The target is an LPXTG-site transpeptidase (sortase) family protein from Streptomyces.

Target sequence: MSLRHLDRLRPGDRLVLATREATYTYVVDQVLPRTSARDGGVLKPVPRSDVRAGYGYRTAGYYLTLTTCTPAYTSTYRLVVWGKLRSTTPR

Starting nanobody, numbered sequentially rather than by an antibody scheme: DVQLVESGGGVVQPGGSLRLSCVASGYPVRYLPFGWYRQAPGKEREKVAHILLLGNTLYADSAKGRFTISRDESKNTVYLQMNSLRPEDTAAYYCRAFNVILATEYWGQGTLVTVSS

Predicted starting complex, target first:
């Protein structure tokens, strides 16, 4: 799947992952527009920025982390989008 | 890497019960949807039961009311409790896990269930 427009995602947007057995619906919960490319905390199982105070989570949960470089074609910064799993729907 | 090992199969009389276990290593079962599948000789592998990330369960018509899928996070194990077994339940039973984010599936080697007098 190509996520060419990650920068357009906003809290409340739905992210749907379809599998053979079920559809998993995540809802965008936080957007971290810009953090250091070295901010490893954003990718942890309970994601939490090491760099940007107030971004991330402190409790176990079902998170989806999407990242991209910003600006494009650089490795200086990244955009981070976190979704939370809202529902599963059998197929 | 995720590895799955099934156990608990065996020979049982009609009307009997068995509990299959699928012990996972390499990843917590909490974060993976799981399914049980079965394949009888000469037949295609078919779905039996699934448990999804939020705990929702789904059963094949042939299993509803008789089989129960569950997770035990403390033992990192997924179970299939099979009650009121019938000869047509005879099959090799396979545990499947799926990583939704990576779109990767994992299979166990199977455990044989034989229902006969």
């Amino acid at each position: 799947m190509s996520l060419r427009h990650l920068d357009r995602l906003r809290p409340g947007d739905r992210l749907v992952l379809a599998t053979r057995e079920a559809t998993y619906t995540y809802v965008v919960d936080q957007v971290l527009p810009r953090t250091s490319a070295r901010d490893g905390g954003v990718l942890k199982p309970v994601p939490r920025s090491d760099v940007r105070a107030g971004y991330g989570y402190r409790t176990a949960g079902y998170y989806l982390t999407l990242t991209t470089c910003t600006p494009a074609y650089t490795s200086t910064y990244r955009l981070v989008v976190w979704g939370k799993l809202r529902s599963t729907t059998p197929r | 890497d995720v590895q799955l090992v099934e156990s608990g199969g065996g020979v049982v009389q009609p009307g009997g019960s068995l509990r299959l276990s699928c012990v996972a290593s390499g990843y917590p079962v909490r974060y993976l949807p799981f399914g049980w599948y079965r394949q009888a000789p000469g037949k295609e592998r078919e779905k039996v039961a699934h448990i999804l990330l939020l705990g929702n369960t789904l059963y094949a018509d042939s299993a509803k009311g008789r089989f129960t899928i569950s997770r035990d996070e403390s033992k990192n194990t997924v179970y299939l409790q099979m009650n009121s077994l019938r000869p047509e339940d005879t099959a090799a039973y396979y545990c499947r896990a799926f990583n939704v984010i990576l779109a990767t599936e994992y299979w166990g080697q199977g455990t044989l269930v034989t229902v006969s007098s």

All structures and effects on binding described here are computed predictions, not measurements.

The first variant combines Leu53Tyr and Leu58Ile in the binder's CDR2. Leu53 rests against target Tyr24, Tyr62 and Leu85 and forms a backbone hydrogen bond to Tyr62, while Leu58 lies against target Pro90. The prediction flags the pair as a possible loss of affinity. The complex cannot be modelled reliably, so the new contacts are unknown. A tyrosine may crowd the two target rings, but the effects of the changes cannot be separated. The starting design remains the incumbent, the best design so far.

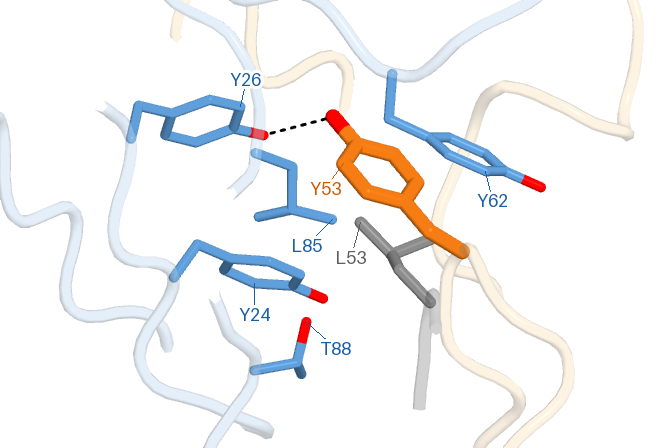
Leu53Tyr near target Tyr24, Tyr62 and Leu85, with the old side chain in gray, the new one in orange and target residues in blue. Each close-up shows one of several predicted models, with close polar atoms joined by dashes; some don't hold up in repeat predictions, and the text doesn't count them.

Arg30Asn replaces a CDR1 arginine that leans on Tyr62, in a strand of the target. The computed verdict on this change is weaker binding. No dependable placement of the binder emerges. The short, polar asparagine probably offers the aromatic ring less surface than the long arginine side chain does, and the change is dropped.

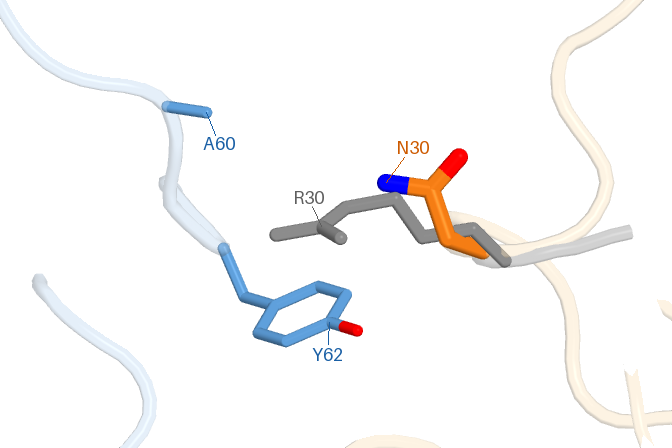
Arg30Asn beside target Ala60 and Tyr62.

Leu53Ile alters only the CDR2 leucine that contacts target Tyr24, Tyr62 and Leu85. If this change is made, binding is expected to be poorer. The binder's position on the target becomes uncertain. Isoleucine matches leucine in size and is similarly hydrophobic, but it branches closer to the backbone, which suggests that this site is sensitive to shape. Leu53 stays.

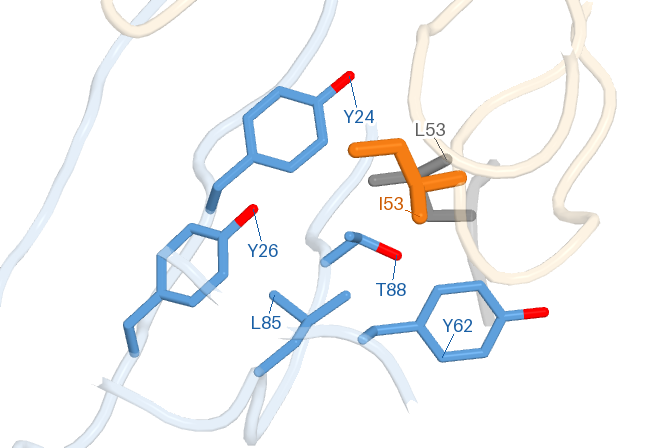
Leu53Ile among target Tyr24, Tyr26, Tyr62, Leu85 and Thr88.

Pro33Ala removes a CDR1 proline whose ring sits against target Tyr24. The modelled interaction gains strength over that of the incumbent. Ala33 only grazes Tyr24, so direct contacts do not explain the gain. One possibility is that releasing the proline's backbone constraint lets the neighbouring binder residues settle more favorably. This variant becomes the incumbent, and Ala33 is carried forward.

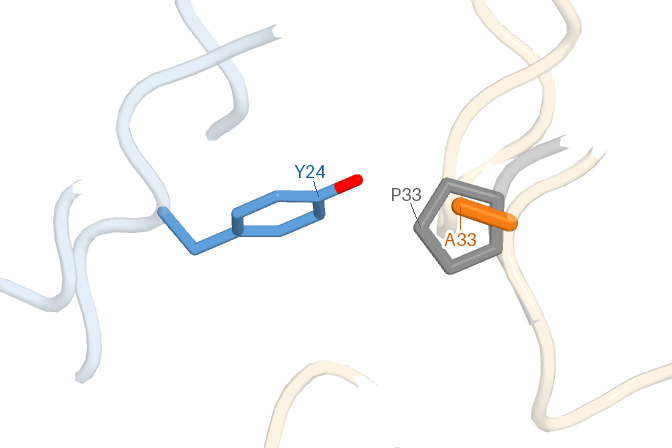
Pro33Ala next to target Tyr24.

Arg96Leu changes the CDR3 arginine that forms a salt bridge with Glu21, in a loop of the target. In the prediction, this renders the binder far less sticky toward the target. The bound arrangement is unresolved, but leucine can supply neither a positive charge nor side-chain hydrogen bonds. Loss of the glutamate's charged partner is the likely cause, and Arg96 is retained.

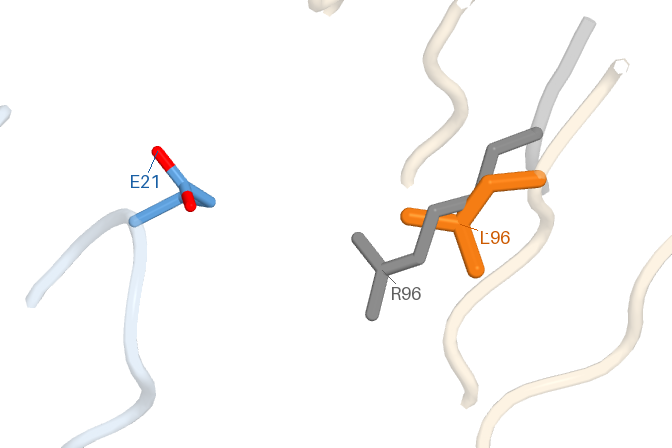
Arg96Leu opposite target Glu21.

Tyr31His places a smaller ring at a CDR1 position where tyrosine contacts target Tyr62. The change tends to worsen computed binding by a wide margin. The model gives no trustworthy geometry for the histidine. Its more polar ring may fail to reproduce the tyrosine's fit, although the size of the loss is unexplained. The incumbent stands.

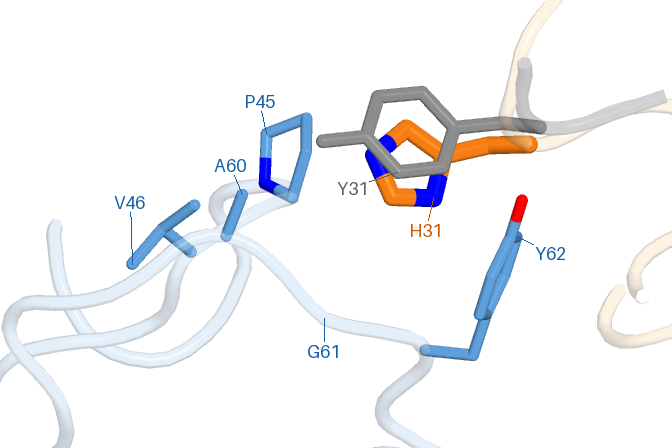
Tyr31His with target Pro45, Val46, Ala60, Gly61 and Tyr62.

Tyr31Asp exchanges the same binder tyrosine, which lies against target Tyr62, for a short acidic residue. It registers as a possible affinity loss in the prediction. Asp31 makes only marginal contact with Tyr62. A carboxylate is costly to remove from water and offers little nonpolar surface, so it is probably a poor substitute for contact between two rings. The change is not kept.

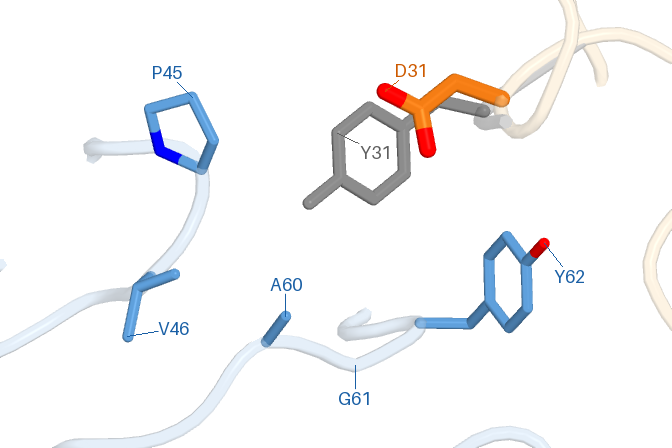
Tyr31Asp near target Pro45, Gly61 and Tyr62.

Tyr31Trp enlarges the binder's aromatic side chain next to target Tyr62. Here the modelled verdict is that binding worsens. Trp31 keeps the contact with Tyr62 and adds one with target Gly61, so the contacts alone do not account for the result. The bulkier indole may require an unfavorable adjustment of CDR1. The incumbent keeps its tyrosine.

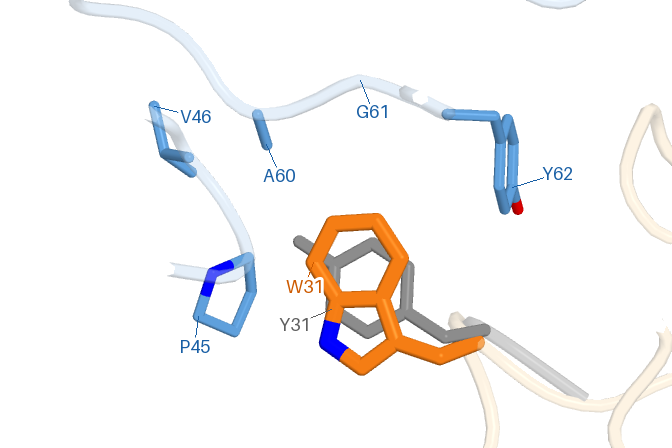
Tyr31Trp alongside target Pro45, Val46, Ala60, Gly61 and Tyr62.

Leu52Met changes a CDR2 leucine that touches the target strand residues Ala22 and Thr88. With methionine in place, binding is predicted to be poorer. Met52 preserves both contacts and also reaches target Pro90. The extra reach may not repay the cost of ordering a more flexible chain, or the branched leucine may simply fit the space better. Leu52 is retained.

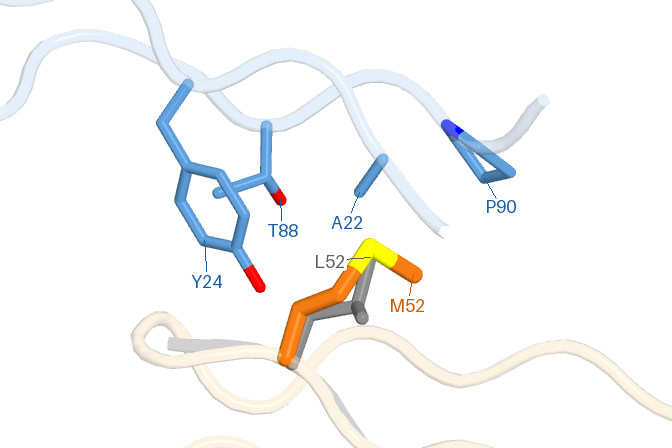
Leu52Met among target Ala22, Tyr24, Thr88 and Pro90.

Leu58Phe introduces an aromatic ring where a CDR2 leucine meets target Pro90. The predicted interaction loses a great deal of strength against the incumbent. No reliable binding mode is obtained. Aromatic rings often stack well on proline, but the space here may suit the smaller leucine better, and the variant is set aside.

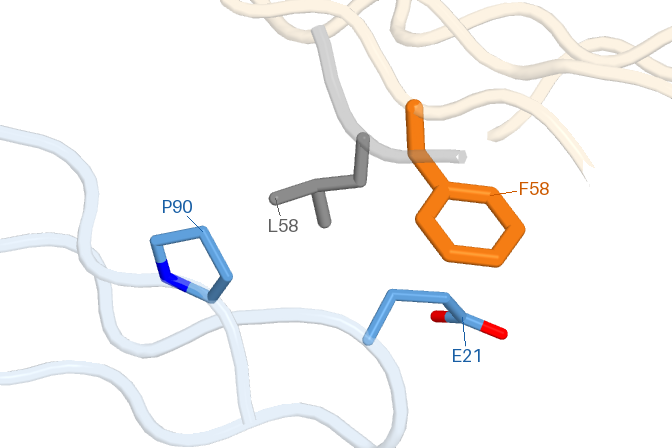
Leu58Phe near target Glu21 and Pro90.

His50Glu puts an acidic residue at a CDR2 position where histidine contacts target Glu21. The change leaves the modelled binder much less able to hold the target. Its placement is too uncertain to assign contacts. Repulsion between the two glutamates is a plausible cause, and the new carboxylate could also compete with Glu21 for binder Arg96. The incumbent is unchanged.

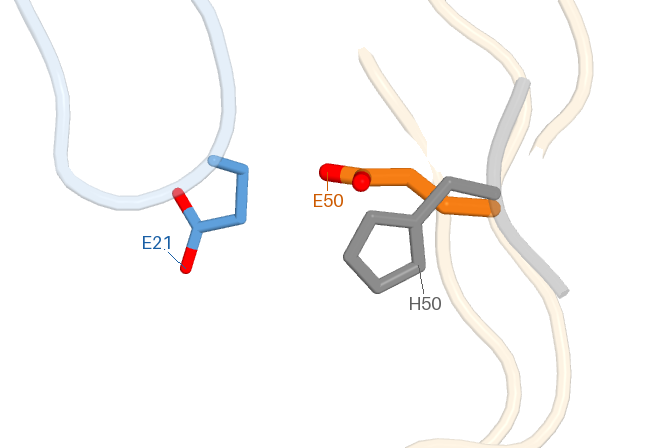
His50Glu beside target Glu21.

The next variant pairs Tyr31Asp in CDR1 with Leu54Lys in CDR2. In the incumbent, Tyr31 contacts target Tyr62, and Leu54 lies across target Tyr62, Leu85 and Ser87. Together, the changes tend to weaken predicted binding. Asp31 scarcely reaches Tyr62. Lys54 stays against Tyr62 and Leu85 and adds a hydrogen bond to the Leu85 backbone, but loses Ser87. Because Tyr31Asp is unfavorable alone, the lysine's own effect is unclear, except that it does not rescue the variant. Neither change is adopted.

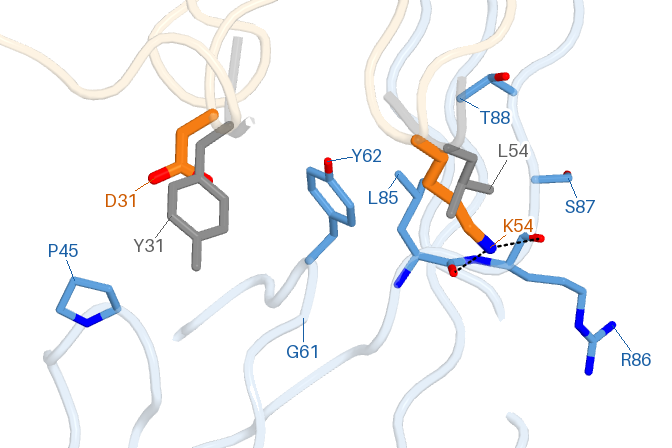
Leu54Lys and Tyr31Asp with target Pro45, Tyr62, Leu85 and Ser87.

Leu52Trp places the largest side chain at the CDR2 position that contacts target Ala22 and Thr88. The calculation flags a possible large loss of affinity. It does not settle on a credible complex. The rigid indole is probably too bulky here, and together with the methionine result this points to a site that prefers leucine's compact shape. The change is discarded.

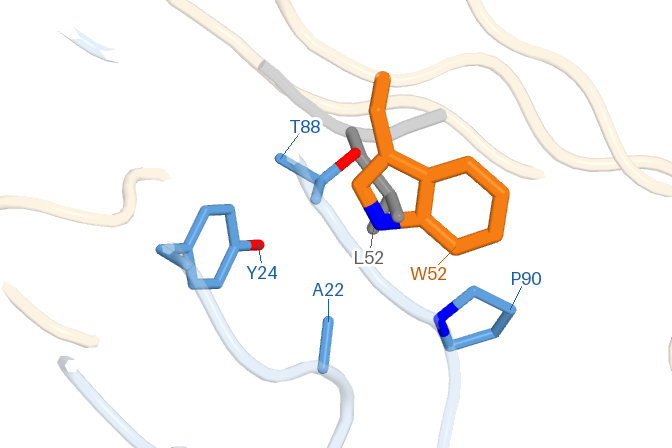
Leu52Trp near target Ala22, Tyr24, Thr88 and Pro90.

Tyr31Asn substitutes a small, neutral amide for the CDR1 ring that meets target Tyr62. The verdict from the model is reduced binding. Like aspartate, Asn31 only brushes Tyr62. Since the neutral and acidic residues fare similarly, loss of the tyrosine's fit is a likelier explanation than charge alone. Tyr31 remains in place.

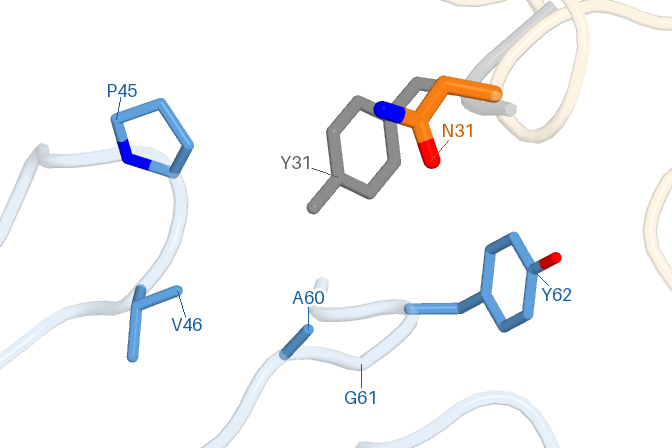
Tyr31Asn beside target Pro45, Gly61 and Tyr62.

Tyr31Pro and Leu53Ile are made together. Both original binder residues touch target Tyr62, and Leu53 also contacts target Tyr24 and Leu85. If both are replaced, binding is expected to be far poorer. The new side chains cannot be located with confidence. Proline removes the aromatic ring and restricts the CDR1 backbone, while the isoleucine was already unfavorable in the starting design. Disturbing two partners of Tyr62 at once may compound the damage, and the incumbent stands.

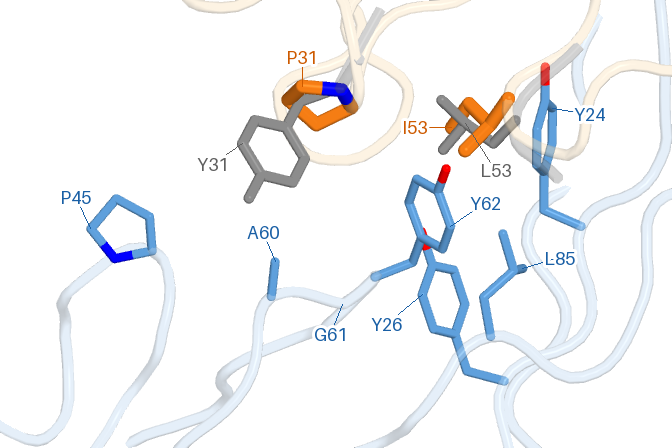
Leu53Ile and Tyr31Pro with target Tyr24, Pro45, Tyr62 and Leu85.

His50Asn in CDR2 is combined with Phe98Leu in CDR3. The original residues face the same target loop, with His50 against Glu21 and Phe98 against Thr19. The computed interaction is stronger than the incumbent's. Asn50 and Leu98 keep those respective contacts. Elsewhere, binder Tyr37 gains a hydrogen bond to Glu21, and binder Val100 gains contact with Thr19. The smaller side chains may let the target loop sit closer, although neither change can be credited separately. Both join Ala33 in the new incumbent.

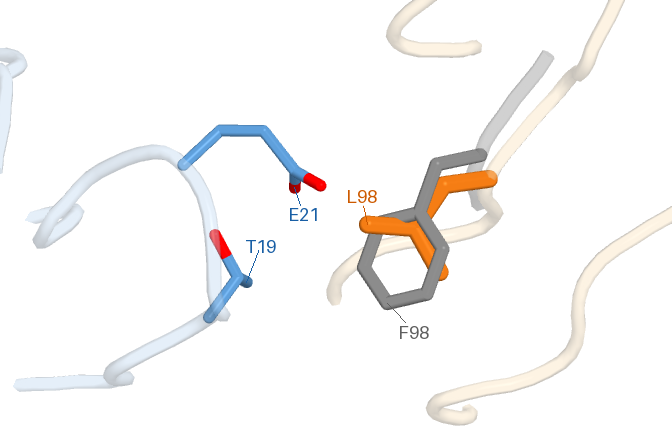
Phe98Leu near target Thr19 and Glu21.

Leu58Phe in CDR2 is then paired with Ile101Leu in CDR3. Leu58 contacts target Pro90, and Ile101 contacts target Leu64. The pair is predicted to make the binder adhere far more weakly. Phe58 still meets Pro90, and Leu101 touches target Tyr26 as well as Leu64, but binder Val100 loses its contacts with target Leu17 and Thr19. This suggests a shift in how CDR3 sits. Leu58Phe was strongly unfavorable alone, so the loss cannot be assigned to Ile101Leu. Neither is carried forward.

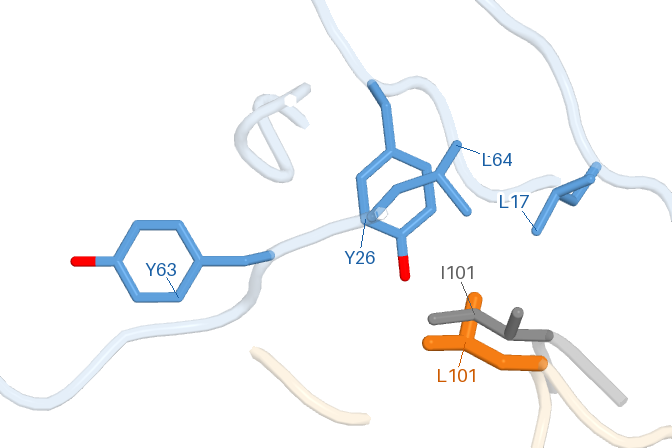
Ile101Leu among target Leu17, Tyr26, Tyr63 and Leu64.

Arg30Phe replaces the CDR1 arginine that lies against target Tyr62 and, in the incumbent, also forms a backbone hydrogen bond to it. This change tends to improve modelled binding. Phe30 keeps both interactions and extends over the target loop residues Ala60 and Gly61. A flat, nonpolar ring probably covers these small residues well, which agrees with the earlier loss on shortening the side chain to asparagine. The variant becomes the incumbent.

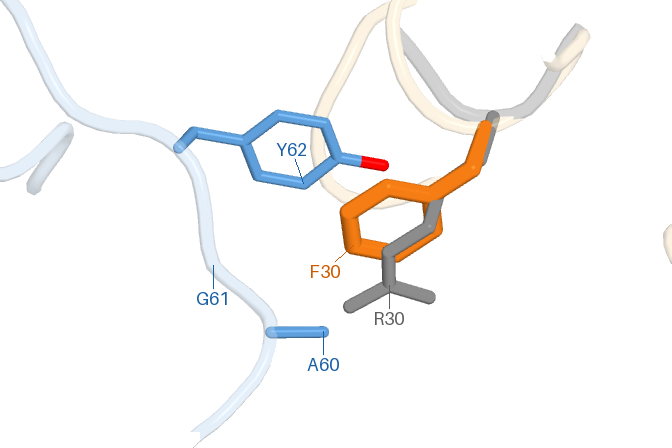
Arg30Phe beside target Ala60, Gly61 and Tyr62.

The best design overall carries Arg30Phe, Pro33Ala, His50Asn and Phe98Leu. It is predicted to bind far better than the starting nanobody, and its interface is modelled with confidence.

Final sequence: DVQLVESGGGVVQPGGSLRLSCVASGYPVFYLAFGWYRQAPGKEREKVANILLLGNTLYADSAKGRFTISRDESKNTVYLQMNSLRPEDTAAYYCRALNVILATEYWGQGTLVTVSS

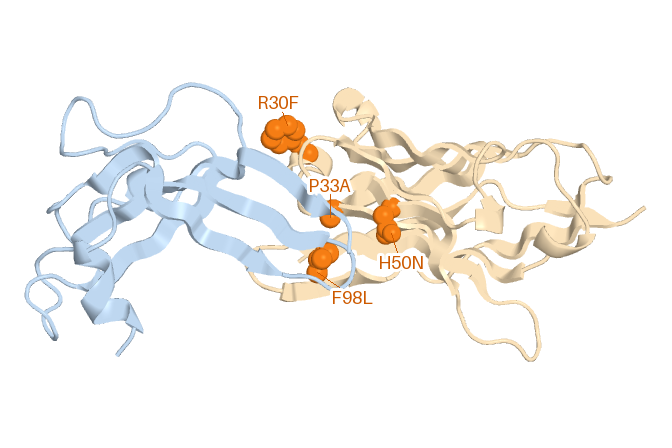
The whole final complex, with the target in pale blue, the binder in pale orange and the side chains that differ from the start as orange spheres.

The predictions favor a binder that covers the target's strands with closely fitting hydrophobic side chains. Target Tyr62 is central, contacted by binder Phe30, Leu53 and Leu54, with both leucines also meeting target Leu85. Binder position 30 favors an aromatic ring over arginine or a short amide. Position 31 favors tyrosine over every replacement tried, although in the final model it rests on target Pro45 instead of Tyr62. At position 33, alanine is preferred to proline.

In CDR2, leucine is the favored residue at positions 52, 53 and 58, and Asn56 supplies a hydrogen bond to target Thr88. In CDR3, the aliphatic Leu98, Val100 and Ile101 together cover target Leu17, Thr19, Tyr24 and Leu64. Target Glu21 appears to need the positive charge of binder Arg96, even though target Arg20 is close by, and the smaller Asn50 and Leu98 are favored as a pair near that loop.

The predictions argue against removing the salt bridge, placing an acid at binder position 50, or putting bulky rings at positions 52 and 58. They also caution against judging a change by added contact alone, since Trp31 and Met52 each reach more of the target yet lower the predicted affinity.